# Editing a minibinder against a VapC45 PIN-like domain

The target, a VapC45 PIN-like domain-containing protein from Alphaproteobacteria: MNIIGDEHVSPKIVRAVREIALRRTWTLEHVIGSAYRSRPDEDWIAAFAHAGGHVFLSADRDMLRRPTLLAKISQLDLIGIYLPAQWAEARKQYQAAHILYWWPEIERVIETCQKGTAWIVPKGLGSGELRLHVERRGNNAWQQKRQG

The starting minibinder, 94 residues long: QKVSKSSKEEAKKLLEKAKKALLELFDDDDEDSEFNKEMKKSLKKIFDKFAKKASKSSHPYSNARVIQMFLREFLEDLEKKKKKDDDDDDDDDQ

Predicted starting complex, target first:
Amino acid sequence: MNIIGDEHVSPKIVRAVREIALRRTWTLEHVIGSAYRSRPDEDWIAAFAHAGGHVFLSADRDMLRRPTLLAKISQLDLIGIYLPAQWAEARKQYQAAHILYWWPEIERVIETCQKGTAWIVPKGLGSGELRLHVERRGNNAWQQKRQG
Amino acid sequence: QKVSKSSKEEAKKLLEKAKKALLELFDDDDEDSEFNKEMKKSLKKIFDKFAKKASKSSHPYSNARVIQMFLREFLEDLEKKKKKDDDDDDDDDQ
């Protein structure tokens, strides 16, 4: 599995995950240190998938509110792993320890989930498992808001 | 062959890497505050506790489990000390 972290996750934290928790046959890179730097989401995500990318790790929760982007990610068979709300405002030590704590479960989900799905990491330490993000199709509110 | 997963030295090595990574984050964003000094001291104490557990017992825990137990204890202590230090919590809502 080839994983990339977005610019909202510190390069030091990505390095810590790579050195401590990442399994040997998997790769983890960072947008800032790559050819994807400073590109719009739809552009770099497609380029990453085309280059053989499988998973992205993001702290940008606004992506979950962009239905056109989510549809494209799903069509590219990418797996999205999203940090919990307000994670980016926490202390760096919390951020690092939290993602390292959850990383084995993150890898388990990546191996077992349907490609093209989005998953949210729990905020707490004992609050269960990653949550599948489900669009609210029954209301059609997303498509109406997207027009607005 | 699972030699690296059952090695007591591998578990201690991973704990050392985790401690180092967390310490570097204090140095990167740190002011020389009493809170940060207390947290660094606590991190080293928690590390010593789990390094002993990793080397002492014929423990059944995987390396991943030992790391998670260490990180859990550190995160719990961080939250406890943060509440003691930030009485009005106005800095954490942003």

The site was mostly helical, with target K12 and I20 on one stretch, K92 through Y101 on another, and R91 and L125 in loops. The binder's first helix lay against target I20, K12, K92, Q93 and A97, while its third covered Q93, Y94, A97, L100, Y101 and L125. Target R91 met binder F35, on the second helix, and formed a salt bridge with binder D86.

The structures were modeled rather than measured, so every effect on binding below is a prediction.

## Step 1: E31→S

Binder E31 sat in a loop, with no lasting contact with the target. Replacing it with serine left predicted binding essentially unchanged, and the starting design remained the current lead. The serine did not engage the target either. Elsewhere, binder R72 gained a hydrogen bond to the backbone of target L125, without apparent benefit.

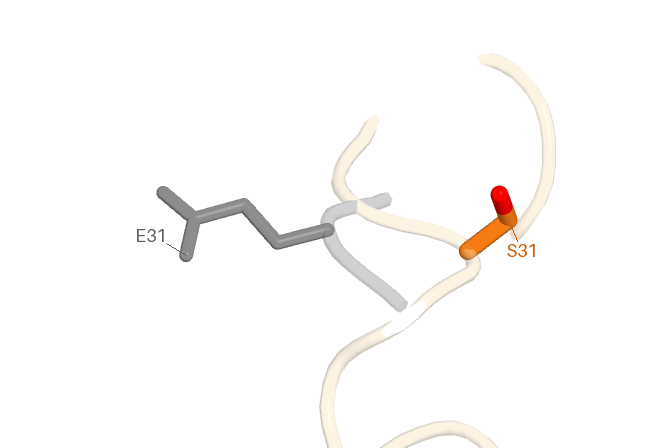
E31→S, with the old binder overlaid on the new pose, the old side chain gray and the new orange; target residues, otherwise blue, are too distant to appear. Here and below, any dashes link polar atoms that lie close in one sampled model; the text counts only contacts that most of the models share.

## Step 2: Q68→I

On the third helix, binder Q68 rested against target Y101 and hydrogen-bonded to its backbone. Isoleucine here was computed to be strongly unfavorable and was dropped. The variant had no reliable bound arrangement to inspect. Isoleucine cannot make that side-chain hydrogen bond, so the edit may have removed an anchor.

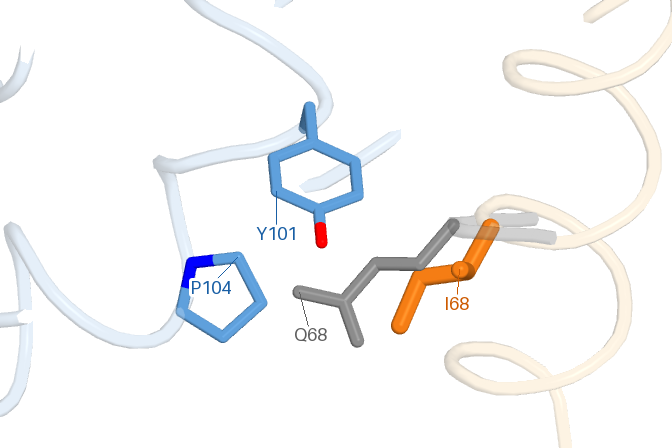
Q68→I beside target Y101 and P104.

## Step 3: K17→Q

Binder K17, on the first helix, leaned on target I20. Glutamine performed about as well in silico, and the current lead stood. The new residue still touched I20, and binder L22 picked up a contact with target Q93. The lysine's methylene groups probably mattered more here than its charge.

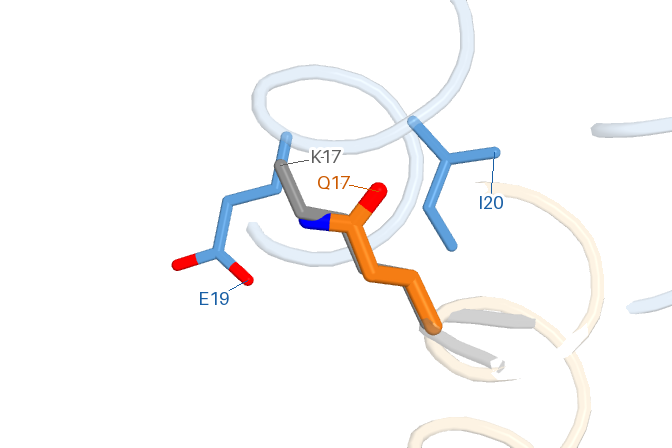
K17→Q with target E19 and I20.

## Step 4: Q94→N

This edit shortened the binder's C-terminal glutamine, which had no stable partner on the target. The computed effect was neutral, and the edit was not kept. Asparagine likewise found no partner, as one might expect of a loose tail.

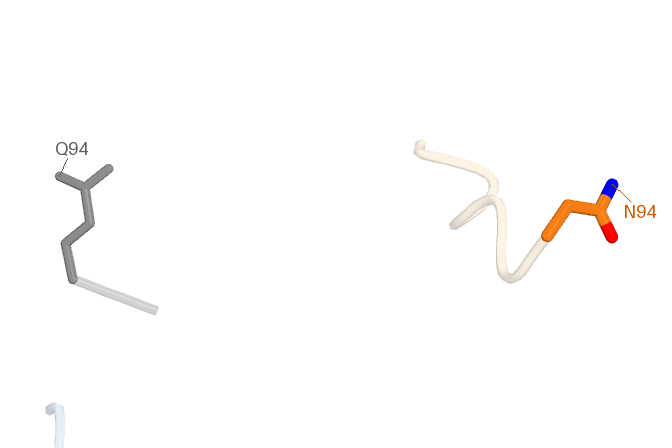
Binder Q94→N, old binder overlaid on the new pose, with no target residue near enough to draw.

## Step 5: K17→M

The binder lysine lying against target I20 was next changed to methionine. Predicted affinity held about level, so lysine stayed. Methionine touched both E19 and I20 of the target. Since lysine, glutamine and methionine fared alike, a flexible side chain able to reach I20 seemed sufficient.

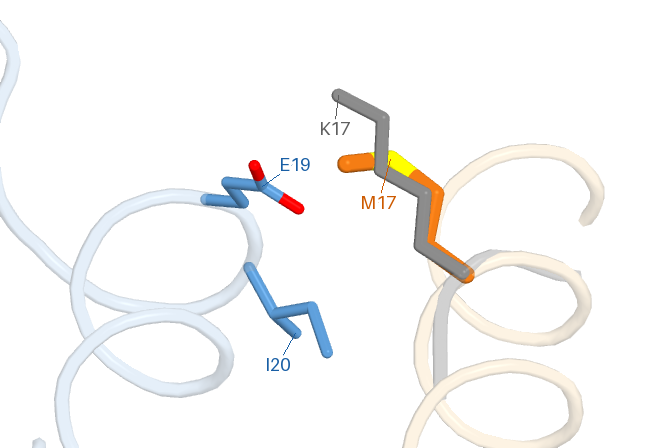
K17→M alongside target E19 and I20.

## Step 6: L22→Y

Binder L22, on the first helix, sat against target A97. With tyrosine there, predicted binding was much weaker, and the edit was discarded. The binder could no longer be placed with confidence. An alanine lets a partner helix come close, and the space beside A97 plausibly suited leucine but not a larger ring with a polar tip.

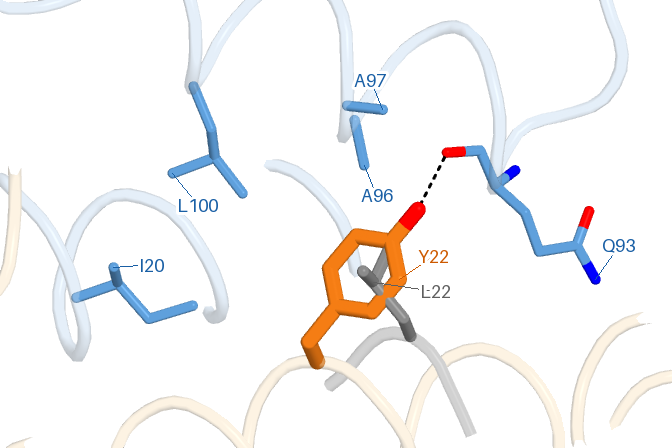
L22→Y among target I20, Q93, A96, A97 and L100.

## Step 7: Q68→E

Glutamate replaced binder Q68, the residue hydrogen-bonded to the backbone of target Y101. The variant underperformed the current lead by a wide margin in silico and was set aside.

E68 held no persistent contact, and the binder shifted. Its L14 and K17 came off target I20, and its L22 left A97. Instead, binder K17 formed a salt bridge with target E19, and binder A18 met I20. Glutamate has nearly glutamine's shape but, like isoleucine, normally lacks a side-chain hydrogen-bond donor. Both results suggest that the amide's donation to the target backbone helped hold the binder in place.

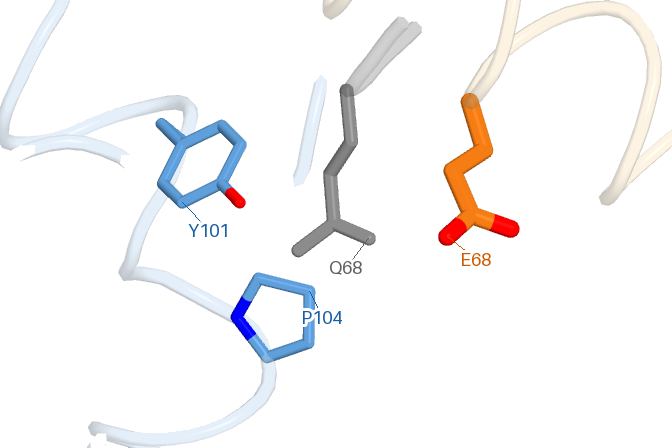
Q68→E near target Y101 and P104.

## Step 8: A18→P

Binder A18, within the first helix, only grazed target I20. Proline was expected to reduce affinity sharply, so alanine was retained. P18 did press against I20, but in a shifted pose: binder L14 and K17 lost I20, binder L22 moved from target A97 to I20, and binder A21 and L25 met target A16 and A96, respectively. Proline lacks the backbone NH that a helix relies on and probably distorted this one.

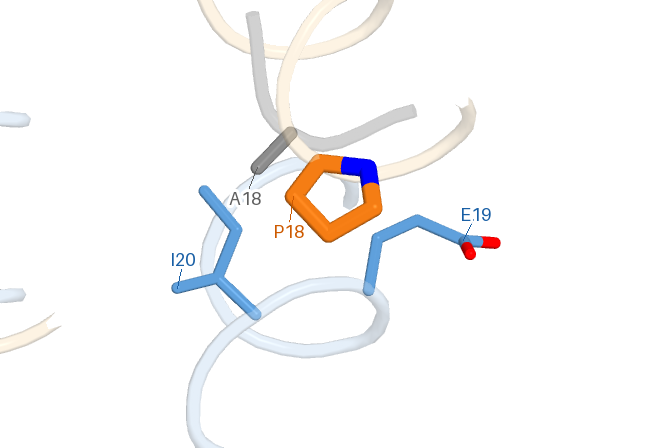
A18→P with target E19 and I20, the old binder overlaid on the new pose.

## Step 9: L25→D

On the first helix, binder L25 nestled among target K12, K92 and Q93, with a backbone hydrogen bond to Q93. Aspartate made little difference to predicted binding and was not adopted.

D25 gave up that packing and had a backbone hydrogen bond to K12 instead. As the pose shifted, binder M39, L75 and E76 gained contacts with target Q93, Y101 and L125, respectively. These may have offset the loss, so the result need not mean that leucine contributed nothing.

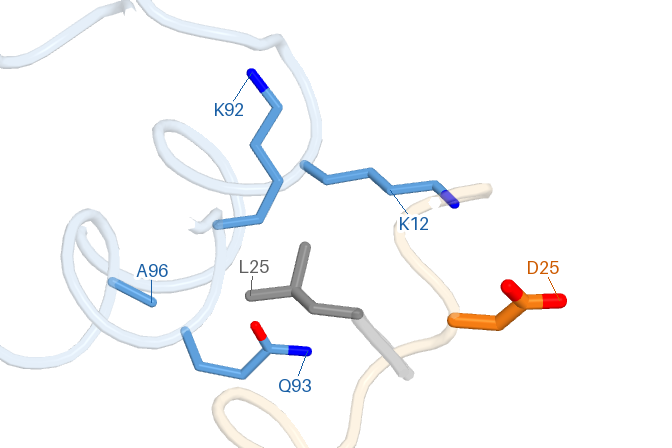
L25→D among target K12, K92, Q93 and A96.

## Step 10: R72→Q

Binder R72, on the third helix, lay against target Y101 and hydrogen-bonded to it. Glutamine roughly matched it in silico, leaving the current lead in place. Q72 lost the hydrogen bond but touched target Y101 and L125. That bond appeared replaceable, unlike the one made by binder Q68 a turn away.

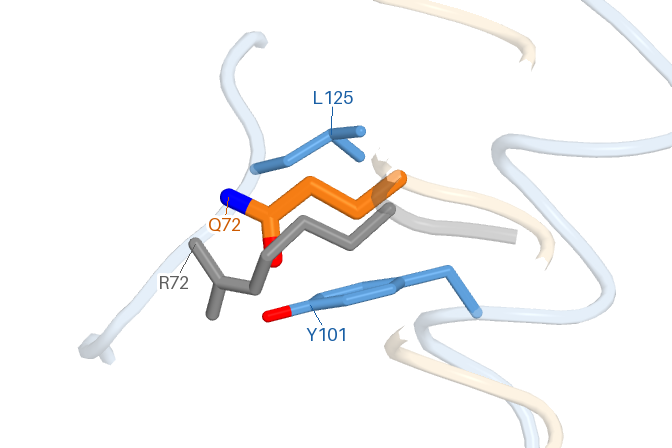
R72→Q with target Y101 and L125.

## Step 11: F26→I

Binder F26, late in the first helix, contacted target Q93. The change to isoleucine was expected to enhance affinity, and this variant became the current lead.

I26 kept the contact with Q93. Nearby, binder D29 gained a salt bridge with target R91, while binder L25 lost its backbone hydrogen bond to Q93. The smaller side chain may have let the adjoining loop settle toward R91, which would make the benefit indirect.

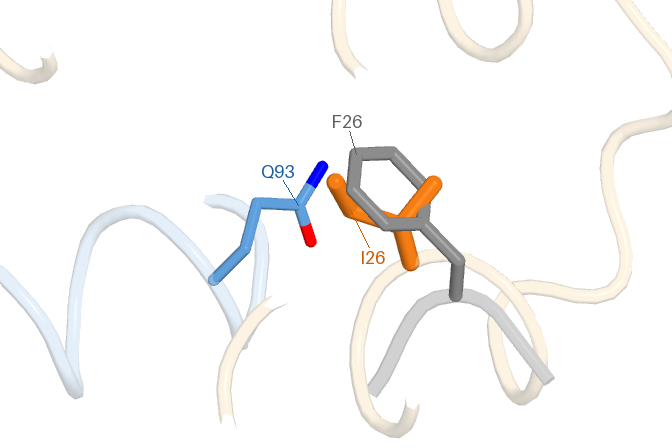
F26→I beside target Q93.

## Step 12: L78→Y

In the current lead, now carrying I26, binder L78 on the third helix rested on target Y94. Predicted binding was stronger with tyrosine, and the edit was carried forward alongside I26.

Y78 lay against target R91, Q93 and Y94 and hydrogen-bonded to the backbone of R91. The pose adjusted, and binder N36 gained a hydrogen bond to Q93. The ring likely covered more surface while its hydroxyl found a partner. There was apparently room here for the same substitution that binder position 22 had not tolerated.

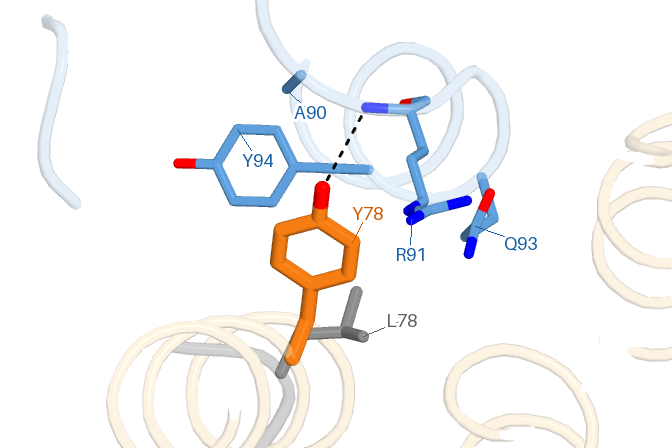
L78→Y among target A90, R91, Q93 and Y94.

## Step 13: D86→E

Binder D86, on the third helix, had paired with target R91 at the start but had no consistent contact in the current lead. Lengthening it to glutamate was computed to be neutral, and aspartate stayed. The extra methylene did not restore the salt bridge, perhaps because R91 was now engaged by binder D29 and Y78.

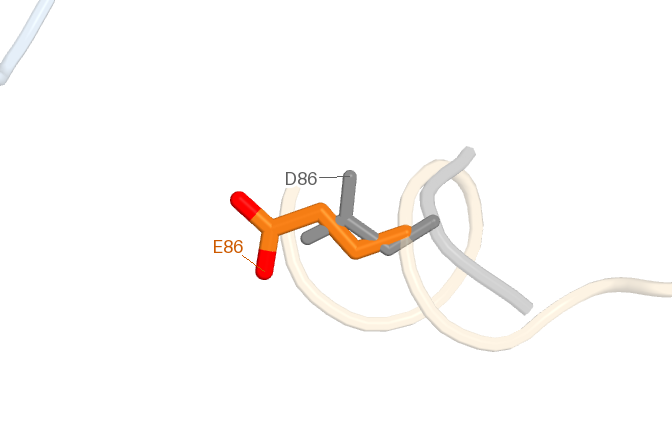
D86→E, with no target residue close enough to show.

## Step 14: Y61→E

Binder Y61 occupied a loop and made no sustained contact with the target. Glutamate brought no appreciable change in predicted affinity and was not retained. It too stayed clear of the interface, which probably explains why so different a side chain mattered so little.

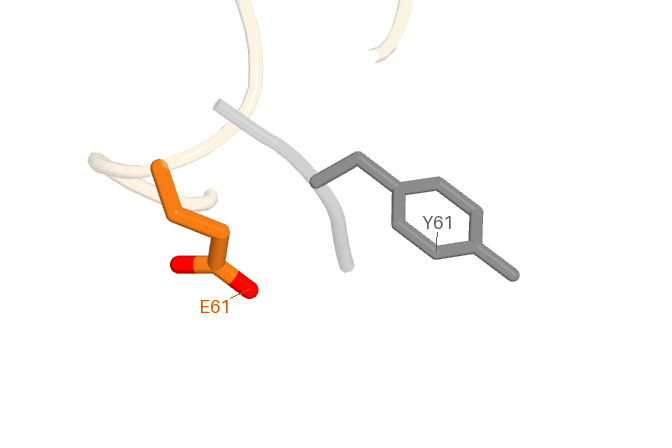
Y61→E, old binder overlaid on the new pose, with no target residue within drawing range.

## Step 15: E79→N

On the third helix, binder E79 touched target Y94 and hydrogen-bonded to it. The asparagine variant was on a par with the current lead in silico and did not replace it. The shorter side chain merely brushed Y94. The lost hydrogen bond may have been worth little, as is common where water competes for the same groups.

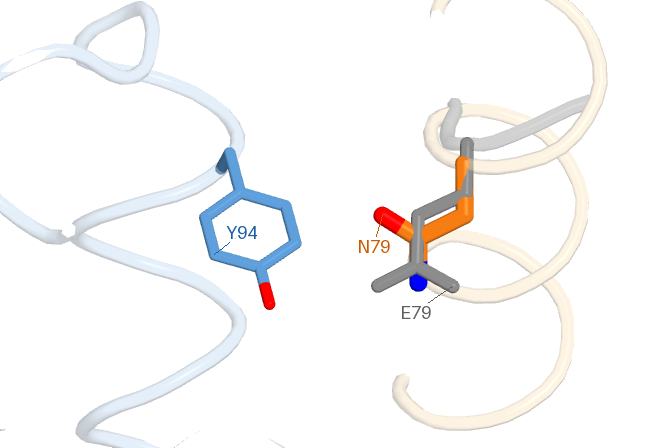
E79→N next to target Y94.

## The design with F26→I and L78→Y

The best design overall carried these two edits and outperformed the start in silico, with a confidently modeled interface.

Its sequence: QKVSKSSKEEAKKLLEKAKKALLELIDDDDEDSEFNKEMKKSLKKIFDKFAKKASKSSHPYSNARVIQMFLREFLEDYEKKKKKDDDDDDDDDQ

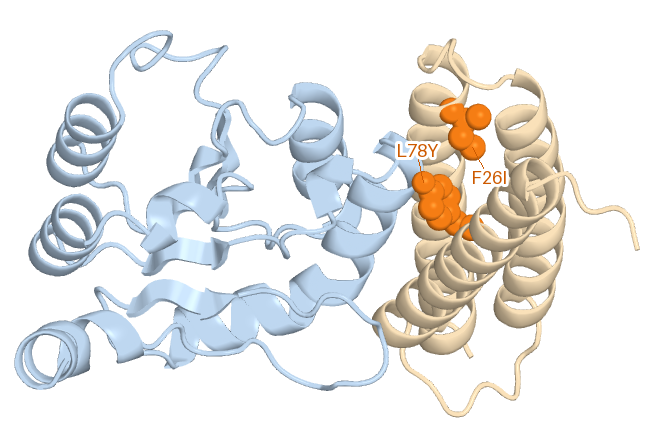
The whole complex, target pale blue and binder pale orange, with the side chains from F26→I and L78→Y as orange spheres.

## What this target wants from a binder

The predictions favored a hydrophobic core around target Q93, Y94, A97, L100 and Y101, supplied by binder L22, I26, L71, F74 and L75. The last three were never edited, so their role rests on modeled contacts alone. Around that core, the preferred residues made hydrogen bonds to the target's backbone: glutamine at binder position 68 for Y101, and tyrosine at 78 for R91. Size appeared to matter on the first helix, where leucine was favored over tyrosine at 22, and isoleucine over phenylalanine at 26.

At the rim of the final model, binder E24, D28 and D29 formed salt bridges with the target's basic K12, R15 and R91, though no edit isolated their value. Binder positions 17, 25, 72 and 79 tolerated the replacements tried, and edits away from the interface offered no predicted gain.

The predictions argued most strongly against a bulky ring at binder position 22, a proline within the first helix, and the loss of the hydrogen-bond donor at 68.